Student: What is the target, and where does the binder sit?

Tutor: It is a methylated-DNA-protein-cysteine methyltransferase-like protein from Pseudomonas. The binder, an antibody Fv, is modeled against a patch of helices and adjoining loops. All structures and binding effects here are computed estimates, untested by experiment.

Student: The target sequence is: MPTRQPDYSPPLADGDPQARRDALYLALAQVPPGKVVTYGELAAMAGLGRAARWVGRTLGQLPDGTALPWHRVVAAGGRLSMAADSPSGVEQRARLRVEGVLSHNGRVDIRRHGWRPLEHEA

The starting heavy (HC) and light (LC) variable domains, each numbered sequentially, are: VH: QVQLVQSGAEVKKPGASVKVSCRASGYTFDDSVVSWVRQAPGQGLEWMGWIFLDVDFADYSQKLQGRVTMTTDTSTNTVYMELRTLQSDDTAVYYCARDVRTEPPADGGYTMAVWGQGTTVTVSS VL: DVVMTQSPLSLPVTLGQPASISCRSSQSLLTSIGKTLLNWFQQGPGQSPRRLIYKASNRASGVPDRFSGSGSGTDFTLKISRVEAEDVGVYYCMQNAKIPFTFGGGTKVEIK

The two are predicted to dock like this:
């Protein structure tokens, strides 16, 4: 019977810092418009293991003018962790809205908008 | 080079409206955030609001909510700020200021990197 | 709104001497990832503001290294190590941590 969990150890959980950043950026770049991922889901997709805090800190260090869709990353349960009265919180909400992802009480509907690229085995 | 060029000076009567333009000569117009800031004579700087050009979304200071509208015209790389129901204390130099979108998720951008030359608006009876 | 308080209001300086301008915010400007969202601008006579410093201590492109910014939390300082004639004008701090963005009242630097 196939398992519902990935059948691998996280390959970059304790790896080279640059390889970890590159893996994160590649994973983030794949999140399509109208979809969101949590910090923890993004870490798992990038092969980093349990690294949600590290992901959040690393996304805060993205280069100016980045095309990476950081606005599509949310906290557990769809929570928008950036305050509605913060500049990035305003930008995130505006960009999600254009993509059809509305928030309510600081949360997006992760059941509707959650992205799961490896939902089925090949 | 990135440059912001604003429309010329305006003289208005109380109760009128003014619409100030800010044209960008930049190549990546649609990834910019433009703020509007005003400066009354001999006074400091007051942020009025901002517009995210690629999503045509504007947000305004609560003090000016209901009186200000910001819009874009992507065909001419121009942002507009319209202030309605002018009073004498709206006399000021109005600046547009541009920034490129920067990092998330902790707020690090929106630093008003490039400023227009300013547009003097005088409201007098 | 975050209140920004600058001192002094007027700062007469002698060419070649150091200058120091203080800015205090009514709330911490430090983010959870350690960024401090405080900026400094210079406005020369009859000119638009020009960005000098962003994120408390980063010099904008083209700004001489005699300008430095420091501080975190609620207390911030702009220093000019050796004042030159082109440094005259009004200096403003600005916070970009909370909407609305707010400026300090300004510090006029002039050569005595």
């Amino acid at each position: 019977m196939p398992t519902r969990q990935p059948d691998y150890s996280p390959p970059l959980a304790d790896g080279d810092p640059q390889a970890r950043r590159d893996a994160l950026y590649l994973a983030l770049a794949q999140v399509p418009p109208g979809k969101v991922v949590t910090y923890g889901e993004l870490a798992a997709m990038a092969g980093l293991g349990r690294a949600a805090r590290w992901v959040g800190r690393t996304l805060g260090q993205l280069p100016d003018g980045t095309a990476l869709p950081w606005h599509r990353v949310v906290a557990a349960g769809g929570r928008l962790s950036m305050a509605a009265d913060s500049p990035s919180g305003v930008e995130q909400r505006a960009r999600l809205r254009v993509e059809g992802v509305l928030s309510h009480n600081g949360r997006v509907d992760i059941r509707r908008h959650g992205w799961r690229p490896l939902e089925h085995e090949a | 080079q990135v440059q912001l060029v604003q429309s010329g000076a305006e003289v208005k009567k109380p109760g009128a409206s003014v619409k100030v333009s800010c044209r960008a000569s930049g190549y990546t117009f649609d990834d910019s955030v433009v703020s509007w800031v005003r400066q009354a004579p001999g006074q400091g700087l007051e942020w009025m609001g901002w517009i995210f050009l690629d999503v045509d979304f504007a947000d305004y200071s609560q003090k000016l909510q209901g009186r200000v509208t910001m819009t874009t015209d992507t065909s001419t790389n121009t942002v507009y700020m319209e202030l309605r129901t002018l009073q004498s204390d709206d006399t000021a130099v109005y600046y547009c200021a541009r920034d490129v979108r920067t990092e998330p998720p902790a707020d690090g951008g929106y630093t008003m990197a490039v400023w227009g030359q300013g547009t003097t608006v005088t409201v007098s009876s | 709104d975050v209140v920004m308080t600058q001192s002094p209001l007027s700062l007469p300086v002698t060419l070649g001497q150091p200058a120091s301008i203080s800015c205090r915010s009514s709330q911490s400007l430090l983010t959870s990832i350690g960024k401090t969202l405080l900026n400094w601008f210079q406005q020369g006579p009859g000119q638009s503001p020009r960005r000098l410093i962003y994120k408390a201590s980063n010099r904008a492109s083209g700004v001489p290294d005699r300008f430095s910014g420091s501080g975190s939390g609620t207390d911030f300082t702009l220093k000019i190590s050796r004042v030159e004639a082109e440094d005259v004008g009004v200096y403003y701090c600005m916070q970009n941590a909370k909407i609305p963005f707010t400026f300090g009242g300004g510090t006029k630097v002039e050569i005595k």

Is HC F52Y predicted to gain or lose affinity relative to this starting reference?

Tutor: It is predicted to lose affinity. HC Phe52 rests against target Val90 and Glu91, whereas tyrosine keeps only Glu91. The added hydroxyl may fit poorly beside the nonpolar valine. The reference stands.

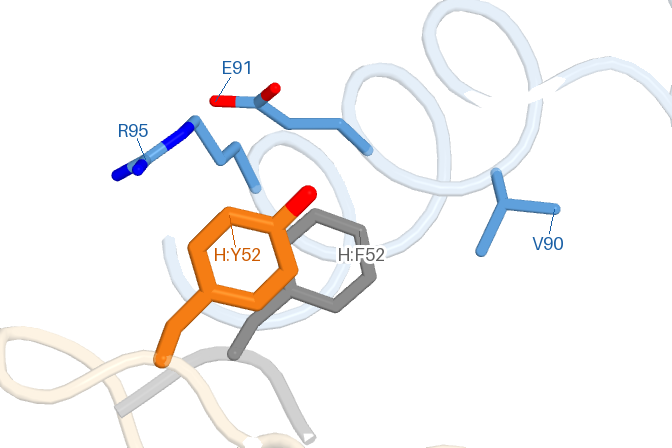
HC F52Y near target Val90, Glu91 and Arg95, with the old side chain gray, the new one orange and target residues blue. In every panel, a dashed line is a polar contact in that particular model; the discussion ignores those that don't recur across predictions.

Student: Would HC W50V + HC D107Y + LC K35S + LC I99K be expected to raise or lower predicted binding?

Tutor: Lower it sharply, by prediction. In the reference, HC Trp50 covers target Pro87 and Val90, HC Asp107 hydrogen-bonds to Ser88, and LC Lys35 and Ile99 hydrogen-bond to the backbone of Gly60 and Asp85, respectively. The candidate cannot be placed reliably, so its contacts are unknown and no single swap can be blamed.

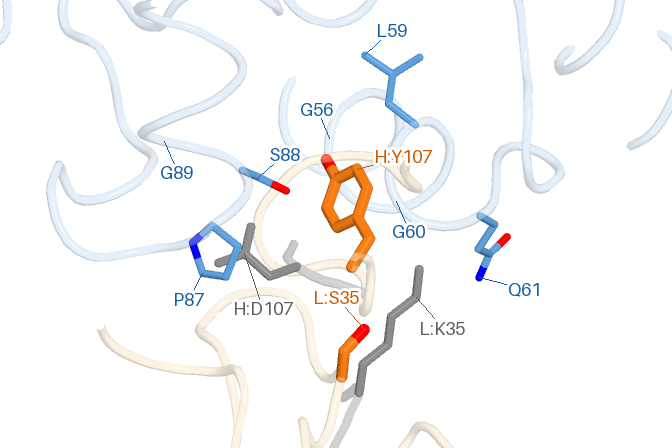
HC D107Y and LC K35S, laid onto the earlier pose, near target Gly60, Pro87 and Ser88.

Student: Should I prioritize HC D99L?

Tutor: Yes, modeled binding rises, and it becomes the reference. Neither residue makes steady target contact, but the pose shifts. HC Pro104 moves from target Trp70 to pack against Gly60 and Gln61, HC Pro105 picks up Trp70, and like-charge encounters with Asp64 and Arg95 disappear. The swap probably acts indirectly, by resettling CDR-H3.

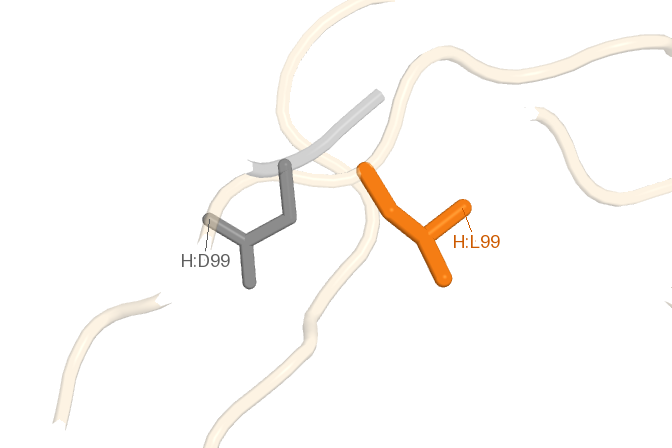
HC D99L, with no target residue close enough to draw.

Student: Would HC P104V be worth keeping?

Tutor: Not especially; predicted binding barely changes. Proline lies against target Gly60, Gln61 and Leu62, while valine only grazes that stretch. The proline's packing seems dispensable, though it stays for now.

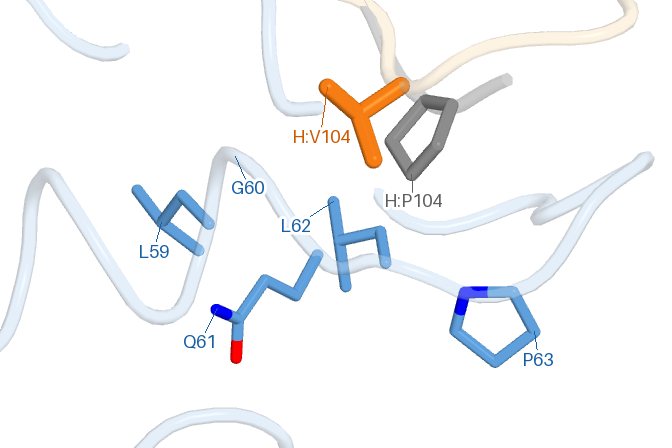
HC P104V beside target Leu59 through Pro63.

Student: Would HC V55I + LC A97F be expected to make the binder worse or better?

Tutor: Better, the models suggest, and both enter the reference. HC Val55 reaches only target Val98 in the current pose, while the longer isoleucine also meets Ala94 and Arg95. LC residue 97 merely brushes the loop around target Ser86 in either form. Fuller nonpolar coverage of the helix is a plausible cause, but neither swap is isolated.

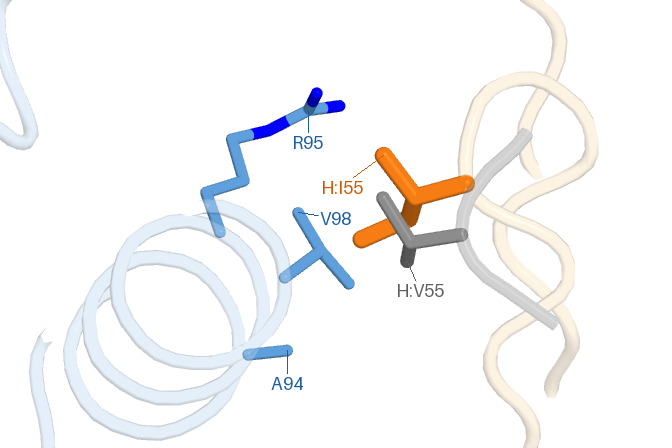
HC V55I near target Ala94, Arg95 and Val98.

Student: Is HC F52L + HC P104V + HC P105G + LC N96D predicted to bind more tightly or more loosely?

Tutor: More tightly, by prediction, so all four carry forward. HC Val104 now makes a backbone hydrogen bond with target Gly60 and nestles against Leu62 and Trp70. HC Gly105 gives up the proline's contacts with Trp70 and Ser88. HC Leu52 retains Glu91, and LC residue 96 still only skims Pro87. Since P104V alone is neutral, the neighboring glycine may give valine the freedom to settle, although credit belongs to the group.

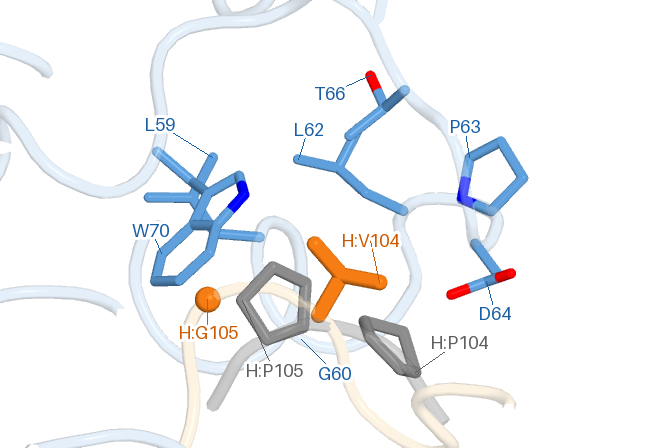
HC P104V and HC P105G near target Gly60, Leu62 and Trp70.

Student: Is computed affinity gained or lost with HC D31T + HC R101K?

Tutor: Neither, in the models, so the reference holds. HC Arg101 forms salt bridges with target Asp64 and Glu91. Lysine keeps the Glu91 bridge and still contacts Asp64, while HC Thr31 largely lets go of Gly65. Retaining a positive charge between those acids may be enough.

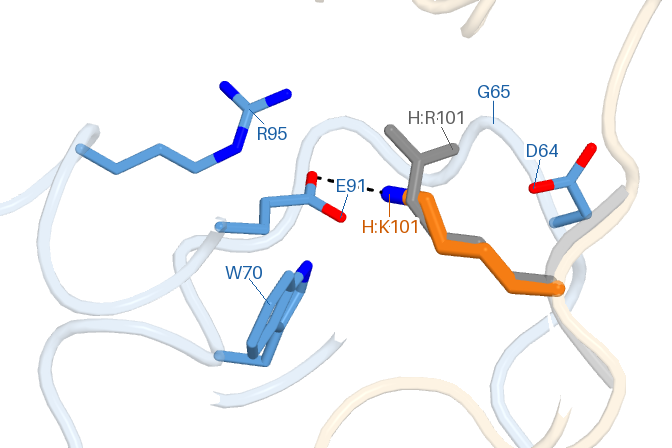
HC R101K near target Asp64, Glu91 and Arg95.

Student: Would HC D59L + HC V104A raise or lower predicted binding?

Tutor: Neither, by prediction, and they are set aside. HC Leu59 packs against target Val90, which aspartate hardly reaches. HC Ala104 trades the Gly60 hydrogen bond and Trp70 packing for backbone hydrogen bonds with Leu62 and Trp70. The effects could be small or could cancel.

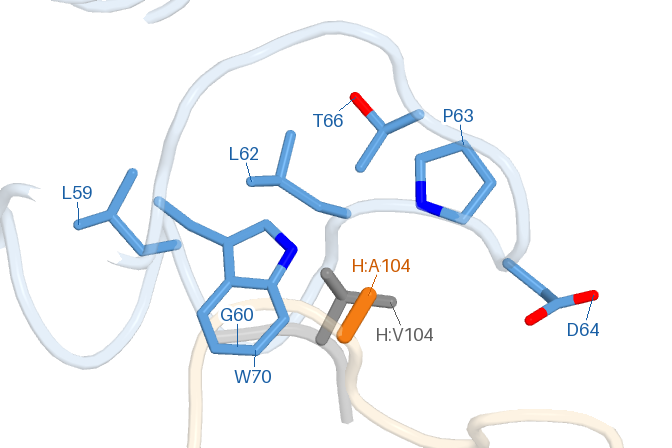
HC V104A near target Gly60, Leu62 and Trp70.

Student: Does HC D31N + LC F97Y deserve priority?

Tutor: Not particularly; expected binding is about level. HC Asn31 keeps the contact with target Gly65 and adds hydrogen bonds to the Gly65 and Thr66 backbone, while LC Tyr97 remains peripheral. Such bonds may simply replace bonds to water. The reference stays.

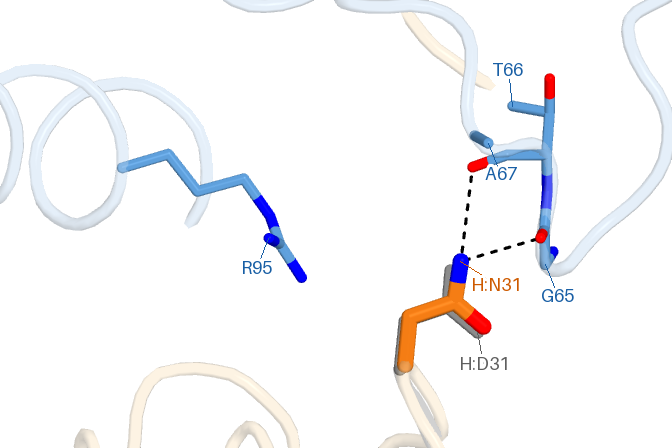
HC D31N near target Gly65 and Thr66.

Student: If HC A106V were adopted, would it earn its place?

Tutor: Not really; computed binding hardly moves, so alanine stays. Both residues hydrogen-bond through their backbone to target Ser88. Valine adds packing against Gly60, but HC Glu103 loses it, which may make an even trade.

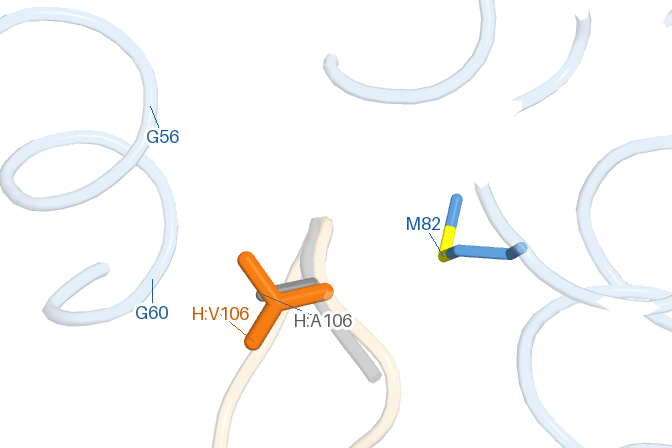
HC A106V near target Gly56, Gly60 and Met82.

Student: Is the binder predicted to be better or worse with HC L52K + HC I55L?

Tutor: Worse, as modeled, so both are dropped. HC Lys52 touches target Glu91 as leucine does, but forms no salt bridge to repay confining its charge. HC Leu55 keeps Ala94 and Arg95 yet misses Val98. Either change could be responsible.

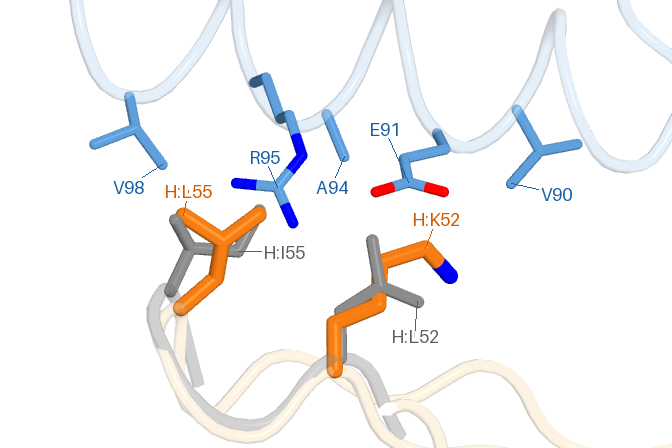
HC I55L and HC L52K near target Glu91, Ala94, Arg95 and Val98.

Student: Is HC D54E expected to bind more tightly or more loosely than the reference?

Tutor: It is predicted to bind about as well. Either acid forms a salt bridge with target Arg95, so charge seems to matter more than length. Aspartate remains.

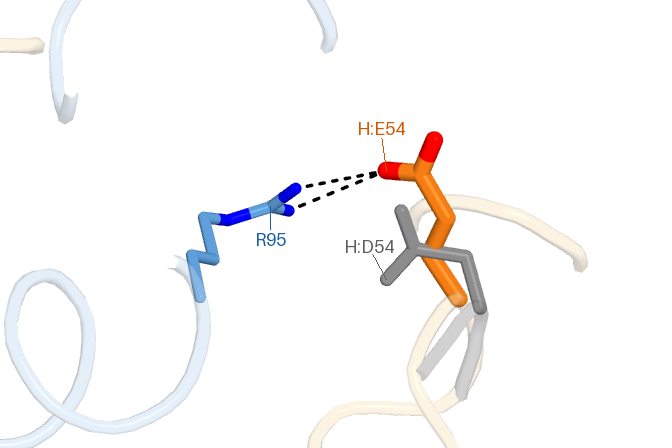
HC D54E beside target Arg95.

Student: Does HC D54E + HC G105R + LC D96L + LC K98R lose or gain predicted affinity?

Tutor: It loses heavily in the prediction and is discarded. HC Arg105 adds hydrogen bonds to the backbone of target Leu59 and Gly60, but HC Asp31 loses Gly65, HC Val100 loses Asp64, and HC Arg101 loses its Asp64 salt bridge. The salt bridges from HC residue 54 to Arg95 and LC residue 98 to Asp85 survive, and LC Leu96 still only grazes Pro87. D54E alone is neutral, so suspicion falls on the others. Perhaps arginine's bulk in place of glycine displaces CDR-H3.

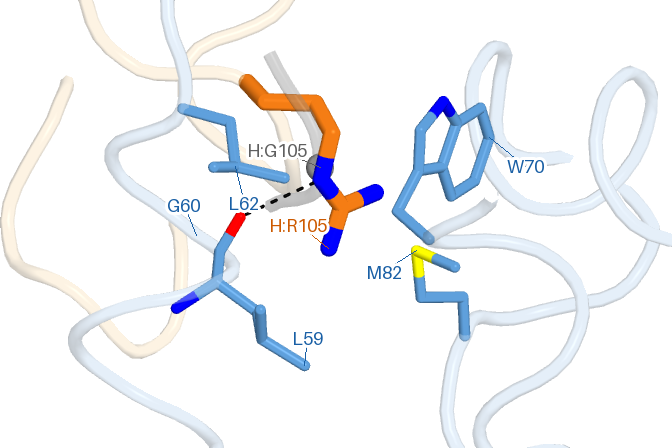
HC G105R, with the old binder laid onto the new pose, near target Leu59, Gly60 and Trp70.

Student: Would HC D59R + HC Y110R raise or lower modeled binding?

Tutor: It is predicted to lower it, leaving the reference in place. HC Arg59 gains contact with target Val90. HC Arg110 turns tyrosine's hydrogen bond with Glu91 into a salt bridge and keeps Pro87, but loses the packing against Ser88. The flat ring may suit this surface better, or a charge beside Val90 may be costly.

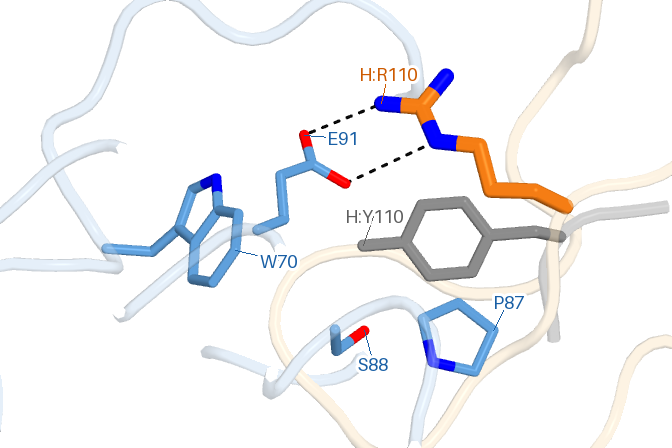
HC Y110R near target Pro87, Ser88 and Glu91.

Student: Which design comes out best overall?

Tutor: The one carrying HC F52L + HC V55I + HC D99L + HC P104V + HC P105G + LC N96D + LC A97F. It is predicted to bind far better than the start, with a confidently modeled interface.

Its sequence is: VH: QVQLVQSGAEVKKPGASVKVSCRASGYTFDDSVVSWVRQAPGQGLEWMGWILLDIDFADYSQKLQGRVTMTTDTSTNTVYMELRTLQSDDTAVYYCARLVRTEVGADGGYTMAVWGQGTTVTVSS VL: DVVMTQSPLSLPVTLGQPASISCRSSQSLLTSIGKTLLNWFQQGPGQSPRRLIYKASNRASGVPDRFSGSGSGTDFTLKISRVEAEDVGVYYCMQDFKIPFTFGGGTKVEIK

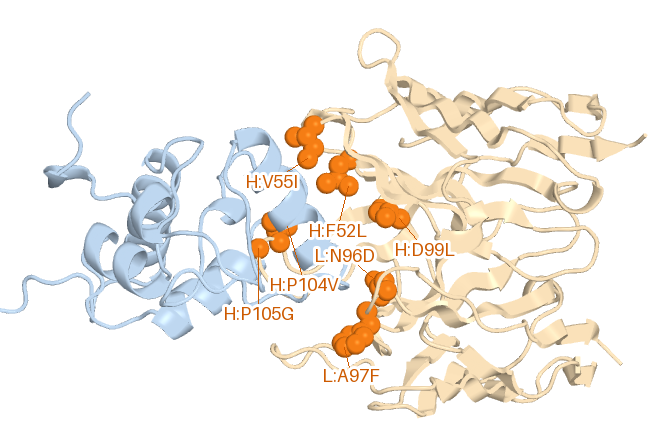
The final complex, with the target pale blue, the binder pale orange and side chains that differ from the start as orange spheres.

Student: What does this target want from a binder?

Tutor: The predictions favor nonpolar coverage of the helix from target Pro87 to Val98. HC Trp50, Phe57 and Tyr110 and LC Phe101 supply rings, HC Leu52 rests on Glu91, and HC Ile55 reaches Val98. Around these, they favor matched charges: an acid at HC 54 for target Arg95, a base at HC 101 for Glu91 and Asp64, and LC Lys98 for Asp85. HC Arg98 also pairs with Asp64, and LC Ile99 bonds to the Asp85 backbone.

In CDR-H3, they favor leucine over aspartate at 99, and a small nonpolar residue at 104 against target Leu62, followed by glycine. They argue against tyrosine at HC 52 and against replacing several established contacts at once. Less certainly, since these swaps come in groups, they disfavor positive side chains at HC 52, 59, 105 and 110, even where those add a hydrogen bond or salt bridge.